The target was ribosomal protein S18-alanine N-acetyltransferase from a Clostridiaceae bacterium.

Target sequence: MNADHQAAKPDLTIRPANPGDLPVLAELEKDGSGLPWSLQSLAQDLATNPAARYWVACGPDGRPAAYLACHVVLDEADLVNLVVCSEQRRRGIGRRLLVHAQAQLKADGVHKLFLDVREHNEPALRLYRESGFREVGRRAAYYGDTGETAIIMLKEFRQNDDSIG

Starting binder sequence: DEEEKRFFKRFMMLYLRKAVKTVIKANGYTPEDLEDPEEVKKLREKVKELLKEYAEEYFKNPELLSEEIIEDLLDSIEDYKEYFIEELKE

Predicted structure:
Amino acid sequence: MNADHQAAKPDLTIRPANPGDLPVLAELEKDGSGLPWSLQSLAQDLATNPAARYWVACGPDGRPAAYLACHVVLDEADLVNLVVCSEQRRRGIGRRLLVHAQAQLKADGVHKLFLDVREHNEPALRLYRESGFREVGRRAAYYGDTGETAIIMLKEFRQNDDSIG
Amino acid sequence: DEEEKRFFKRFMMLYLRKAVKTVIKANGYTPEDLEDPEEVKKLREKVKELLKEYAEEYFKNPELLSEEIIEDLLDSIEDYKEYFIEELKE
Repeated sequence: MNADHQAAKPDLTIRPANPGDLPVLAELEKDGSGLPWSLQSLAQDLATNPAARYWVACGPDGRPAAYLACHVVLDEADLVNLVVCSEQRRRGIGRRLLVHAQAQLKADGVHKLFLDVREHNEPALRLYRESGFREVGRRAAYYGDTGETAIIMLKEFRQNDDSIG
Repeated sequence: DEEEKRFFKRFMMLYLRKAVKTVIKANGYTPEDLEDPEEVKKLREKVKELLKEYAEEYFKNPELLSEEIIEDLLDSIEDYKEYFIEELKE
């Protein structure tokens, strides 16, 4: 089995986030974001925003090592966060979360997924380009901590013509 | 607070794109109109009114949609211009 061949490390499970995850999500934010969201903001979004979709990737102990958040309105979504703890980066976790989220969004009728990414975030840009996102715009001086430009990227999910309703 | 405003603006971006698409399709905009500053000025005003309607309809705290946030959202139309032109060709 390929997982046994490459993994001296445990398998990951991807599932919807729940309120019990919030302290760990806040820790991931501090580790992975220049402008981290507070626990209060995460809790409000996860618990009370019907547009929000949160997923976590957990190790065998059930502790989230990464999370992905989207907001959905009708047939469009924004990927608002994808954070992987620093110790688990470059192990494909972000890609696995992104693949999972896209499948769920497509099943929910989403046709377009947007995101903003720092122009100098090479690992994220590579991930998104390899995942089929393309640049559709830029926001100069968007990130308040650095003044860095945001690259706006879009992935379109092509629906079958006989998919009615 | 500033985090609450950043969160609200981020979420309102979905509604901004929805509002722009609604206005450009309902008013028969062409790709050339999106390159015309006078037409863009008219577009911004109509989109502003829709954003206010969406905030009242979908949010508990529509007062978060301050004039500052409205102008920031409207300025983003230019950042998505190529995308909106593509939508008009559909």

All structures and effects described here were predicted, and none came from measurement.

Introducing E4R/F7M gave a predicted improvement in binding. In the binder's first helix, M7 kept the phenylalanine's packing against target W37 and D45 but not H71, while position 4 made no lasting contact before or after. Binder R10 traded a salt bridge with target D116 for a hydrogen bond to the target V80 backbone. These contacts did not clearly explain the gain. This design became the parent.

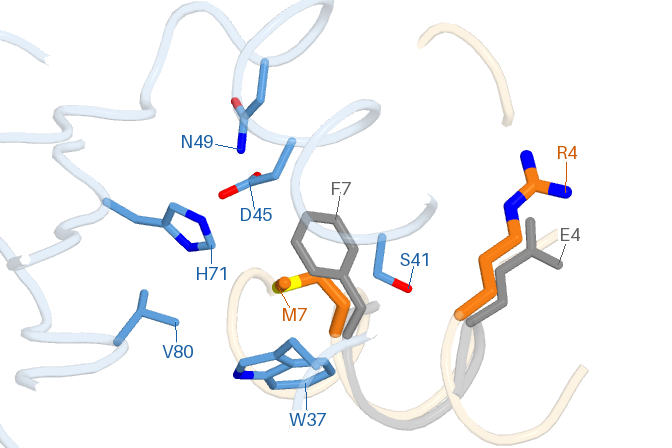
F7M and E4R near target W37, D45 and H71, with old side chains in gray, new ones in orange and target residues in blue. Here and below, any dashes link polar atoms that lie close in one sampled model; the text follows the consensus of the predictions, so the two can differ.

What L14M/K21R/Y83H/E87I produced was weaker predicted binding. M14 exchanged target E76 for V72, and R21 added a salt bridge to target D75. In the fourth helix, H83 lost the tyrosine's hydrogen bond to target K112 and its packing on L154, while I87 could not form a salt bridge with K112. Losing these polar links may have outweighed the new one. The parent was kept.

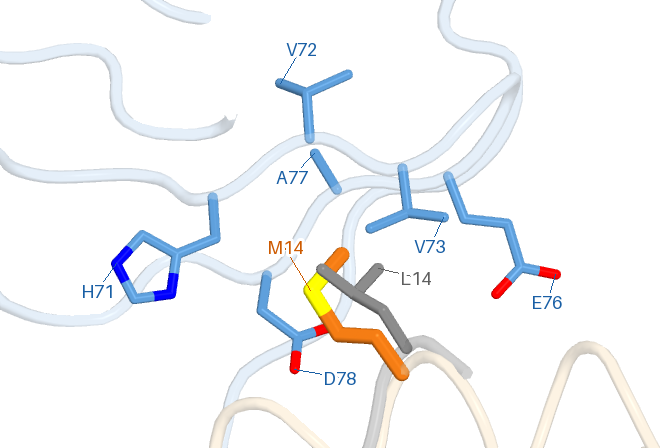
L14M beside target H71, V72, V73 and E76.

With F11L/M13A/E86M, the modelled interaction was essentially undisturbed. L11 still rested on target H71 but not A51, A13 only grazed target D78 and R139, and M86 packed against target R134 in place of a salt bridge. The lost contacts therefore seemed dispensable, but the changes were not carried forward.

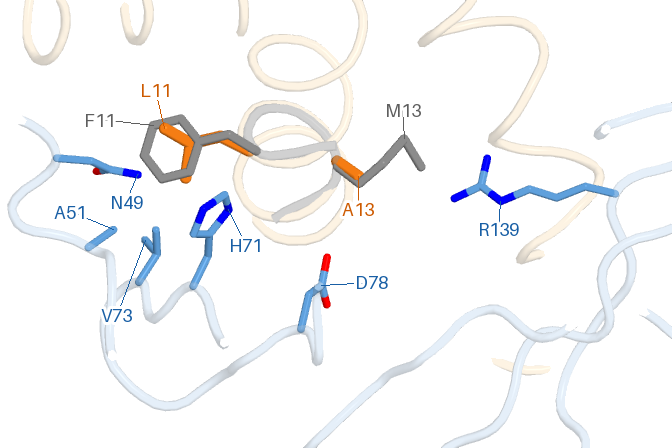
F11L and M13A with target A51, H71, D78 and R139.

Introducing M13A/L14P/R17K brought a predicted decline in binding. Binder L14 had lain across target H71, V73 and E76 to D78, whereas proline, which also tends to distort helices, reached only V73. K17 kept the salt bridge to target E76 but lost that to D78, and A13 lost contact with the target. As M13A had appeared in a neutral design, the other two changes were the likelier causes. The parent stood.

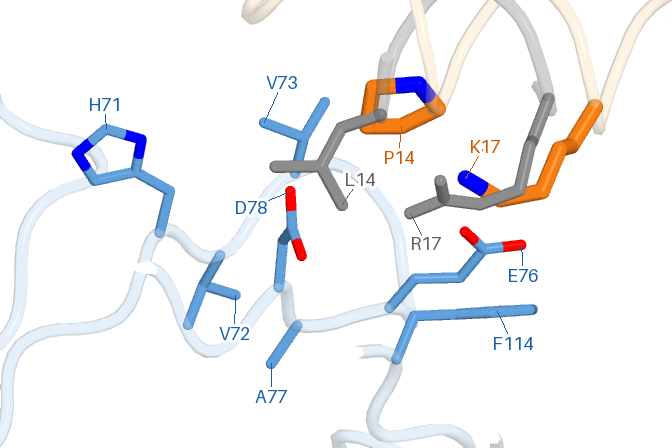
L14P and R17K with target V73, E76, D78 and F114.

E3R/D79E produced much weaker predicted binding and was discarded. Near the binder's N-terminus, E3 had hydrogen-bonded to target S41 and to both the side chain and backbone of S38. Arginine, a donor rather than an acceptor, turned instead to the backbone of target L35 and P36. Because E79 preserved the aspartate's contacts with target R138 and R139, position 3 was the stronger suspect.

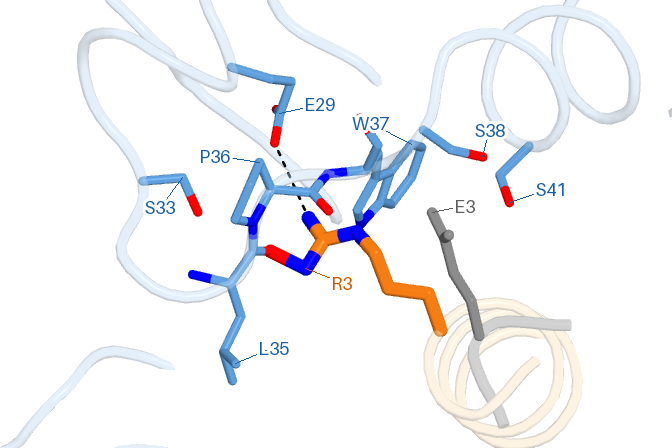
E3R beside target L35, P36, S38 and S41.

Owing to F11S/E87K, the modelled interaction was undermined, and the parent was retained. The small S11 scarcely reached the target surface around H71 that phenylalanine had covered. K87 replaced a salt bridge to target K112 with a like-charge approach, and binder Y83 lost its hydrogen bond to that lysine. Either change could have contributed.

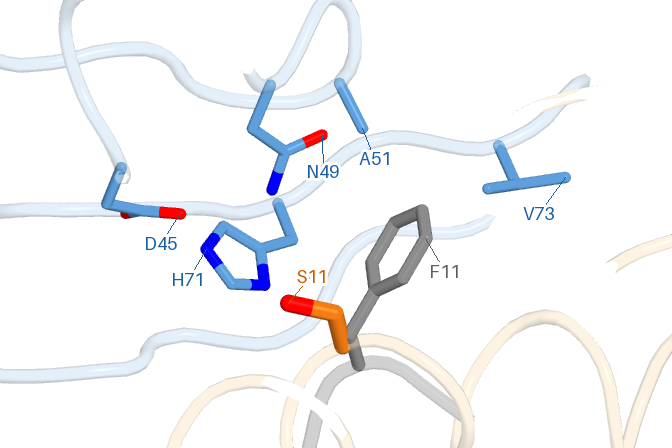
F11S near target N49, A51 and H71.

Introducing Y80R/E87D led to a steep predicted decline, so neither change was kept. Binder Y80 had packed against target F114, R139 and I152 and hydrogen-bonded to R139. Arginine retained only the I152 contact, though it gained a salt bridge to target D116, and binder S76 lost its hydrogen bond to R139. Since D87 still paired with target K112, the loss of tyrosine was the more plausible cause.

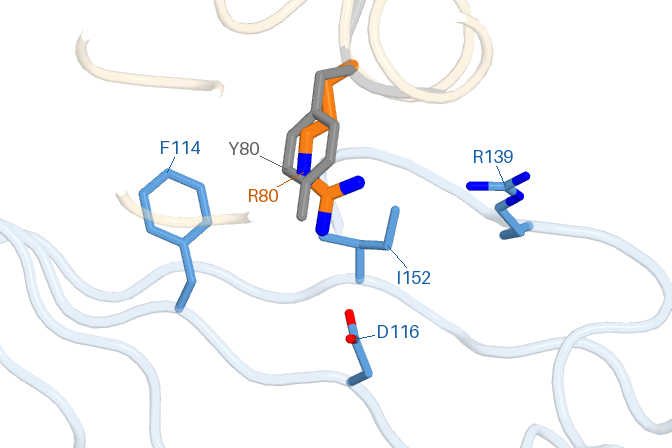
Y80R among target F114, D116, R139 and I152.

What R10F/L14I/K18L/E90K produced was tighter predicted binding. F10 packed against target L79 and V80 instead of hydrogen-bonding to their backbone, I14 held target H71, V73 and D78, and L18 covered target V73 as well as L74. The previously unengaged C-terminal residue, now K90, formed a salt bridge with target E156, despite lying near K112. Nonpolar side chains plausibly suited these hydrophobic target residues, although no change was tested alone. This design became the parent.

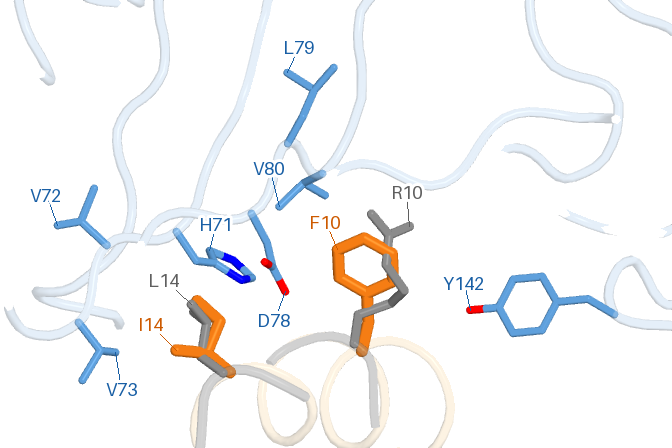
L14I and R10F with target H71, V73, L79 and V80.

With R6Y/R17D/E87V/K90R, the modelled interaction was severely undermined, and the binder could not be placed reliably. In the parent, which was kept, R6 had hydrogen-bonded to the target L35 backbone, R17 had paired with target E76 and D78, and E87 with target K112. Aspartate at 17 would be expected to repel that acidic pair, but the contribution of each change was unresolved.

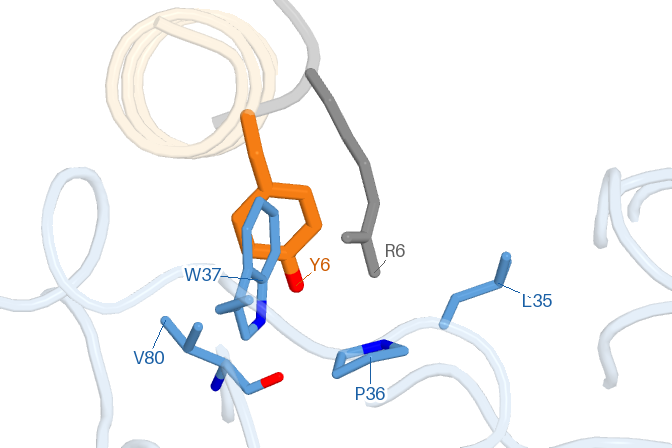
R6Y near target L35, P36 and W37, with the variant laid onto the parent's pose.

Introducing F11L/R17Q/Y83E resulted in a large predicted decline, with no trustworthy binding geometry. F11L had been tolerated in an earlier combination, which pointed to the other changes. Q17 lacked the charge to pair with target E76 and D78, and E83 lacked the ring that had rested on target K112, F114 and L154. The parent remained.

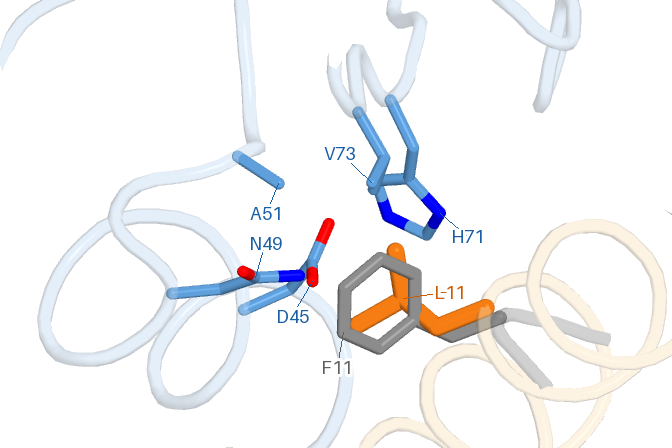
F11L near target N49, A51 and H71, with the variant superimposed on the parent's pose.

F11T/K48R/S66T produced tighter predicted binding and became the parent. T11 replaced aromatic packing with hydrogen bonds to target N49 and H71, while binder M7 gained contact with H71 and I14 with target V72 and E76. Binder positions 48 and 66 had no persistent target contacts, making T11 the probable source. Its branched side chain may have positioned the hydroxyl better than serine had, though the accompanying changes differed.

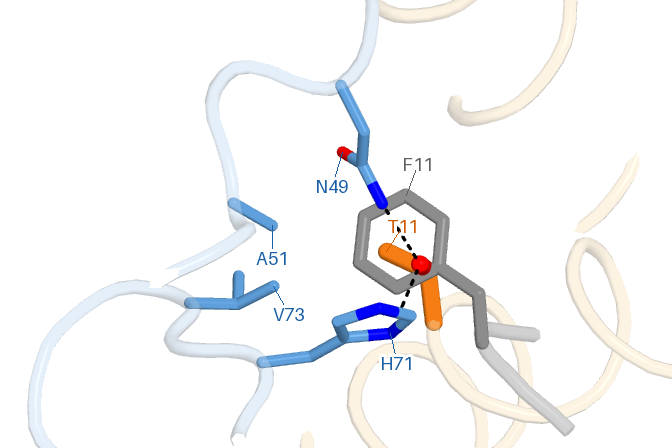
F11T beside target N49, A51, H71 and V73.

Owing to M7H/R17M, the predicted interaction was badly undermined, and the binder's position became uncertain. Histidine put a polar ring where M7 had packed against target W37, D45 and H71, and M17 could not form salt bridges with target E76 and D78. Every design that removed the positive charge at 17 had lost a dependable pose, though always alongside other changes. The parent was kept.

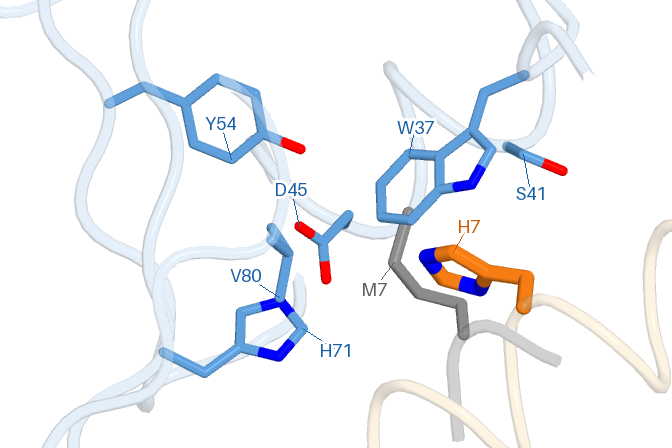
M7H near target W37, D45 and H71.

Introducing F10R/I14P/I69F gave a predicted decline in binding, leaving the parent in place. R10 regained hydrogen bonds to the backbone of target L79 and V80 but lost the packing on W37, and position 69 remained out of contact. Proline at 14 again touched only target V73, and binder T11 lost its hydrogen bond to target N49, consistent with a disturbed first helix.

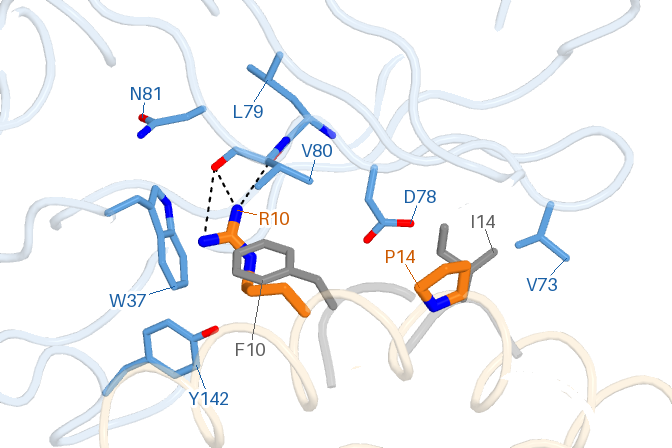
F10R and I14P with target W37, V73, L79 and V80.

What M7Y/E87Q produced was roughly unaltered predicted binding. Y7 kept target W37 and D45, left H71, reached Q44 and N49, and hydrogen-bonded to T48. Binder E3 shifted from target S38 toward Q40 and Q44, and Q87 held target K112 by a hydrogen bond instead of a salt bridge. Gains and losses apparently balanced, and the changes were not adopted.

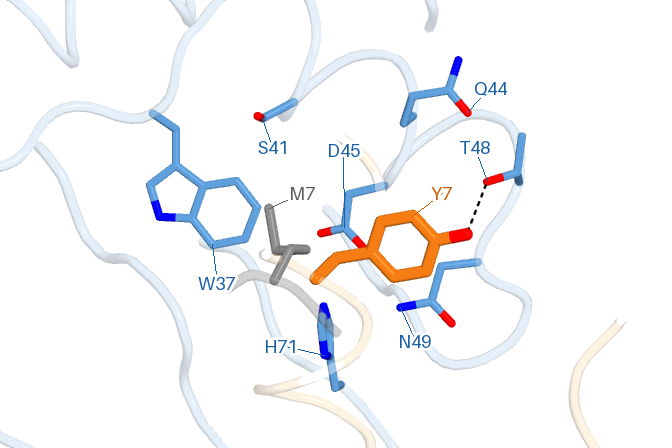
M7Y among target W37, Q44, D45 and T48.

With M7Y/Y80F/E86R/E87K, the modelled interaction was strongly undermined, and the parent was retained. Y7, tolerated in the preceding design, still packed on target W37 and D45. F80 kept target F114 and I152 but, lacking a hydroxyl, lost R139. R86 faced the like charge of target R134, and K87 paired with target E156 instead of K112. The fourth-helix changes were probably responsible, individually or together.

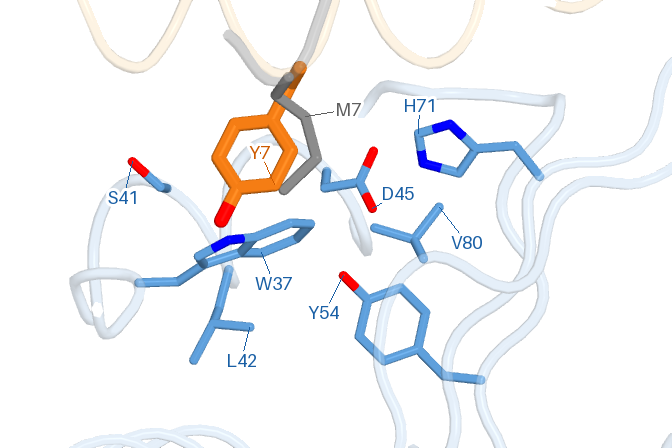
M7Y beside target W37, S41 and D45.

The best design overall was thus the parent established by F11T/K48R/S66T, which also carried E4R/F7M and R10F/L14I/K18L/E90K. Its interface was modelled with confidence, and its predicted binding was far better than that of the starting binder.

Final binder sequence: DEERKRMFKFTMMIYLRLAVKTVIKANGYTPEDLEDPEEVKKLREKVRELLKEYAEEYFKNPELLTEEIIEDLLDSIEDYKEYFIEELKK

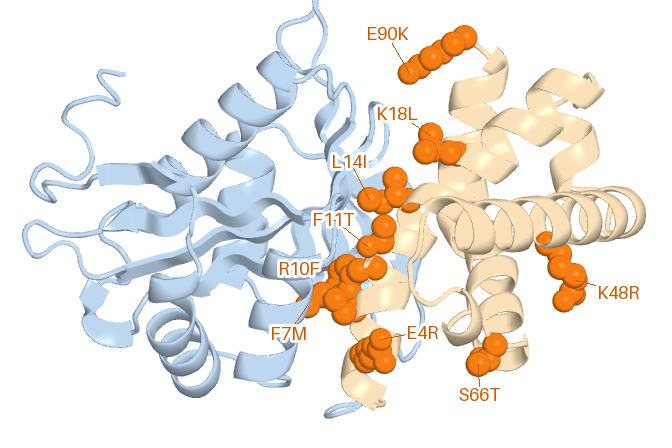
The final complex, with the target in pale blue, the binder in pale orange and side chains differing from the start as orange spheres.

The predictions favored an interface carried by the binder's first and fourth helices, although each preference was inferred from combined changes. On the first helix, they favored glutamate at 3 near target S38 and S41, methionine or tyrosine at 7 and phenylalanine at 10 against target W37, and threonine at 11 for target N49 and H71. Further along, they favored isoleucine at 14 and leucine at 18 over target V73, and arginine at 17 for target E76 and D78. On the fourth helix, they favored tyrosine at 80 and 83 around target F114, with hydroxyls for R139 and K112 respectively, and a hydrogen-bond acceptor at 87 for target K112, followed by a terminal lysine near target E156. They disfavored proline at 14, loss of the positive charge at 17, replacement of either tyrosine, and positive charges at 3, 86 or 87.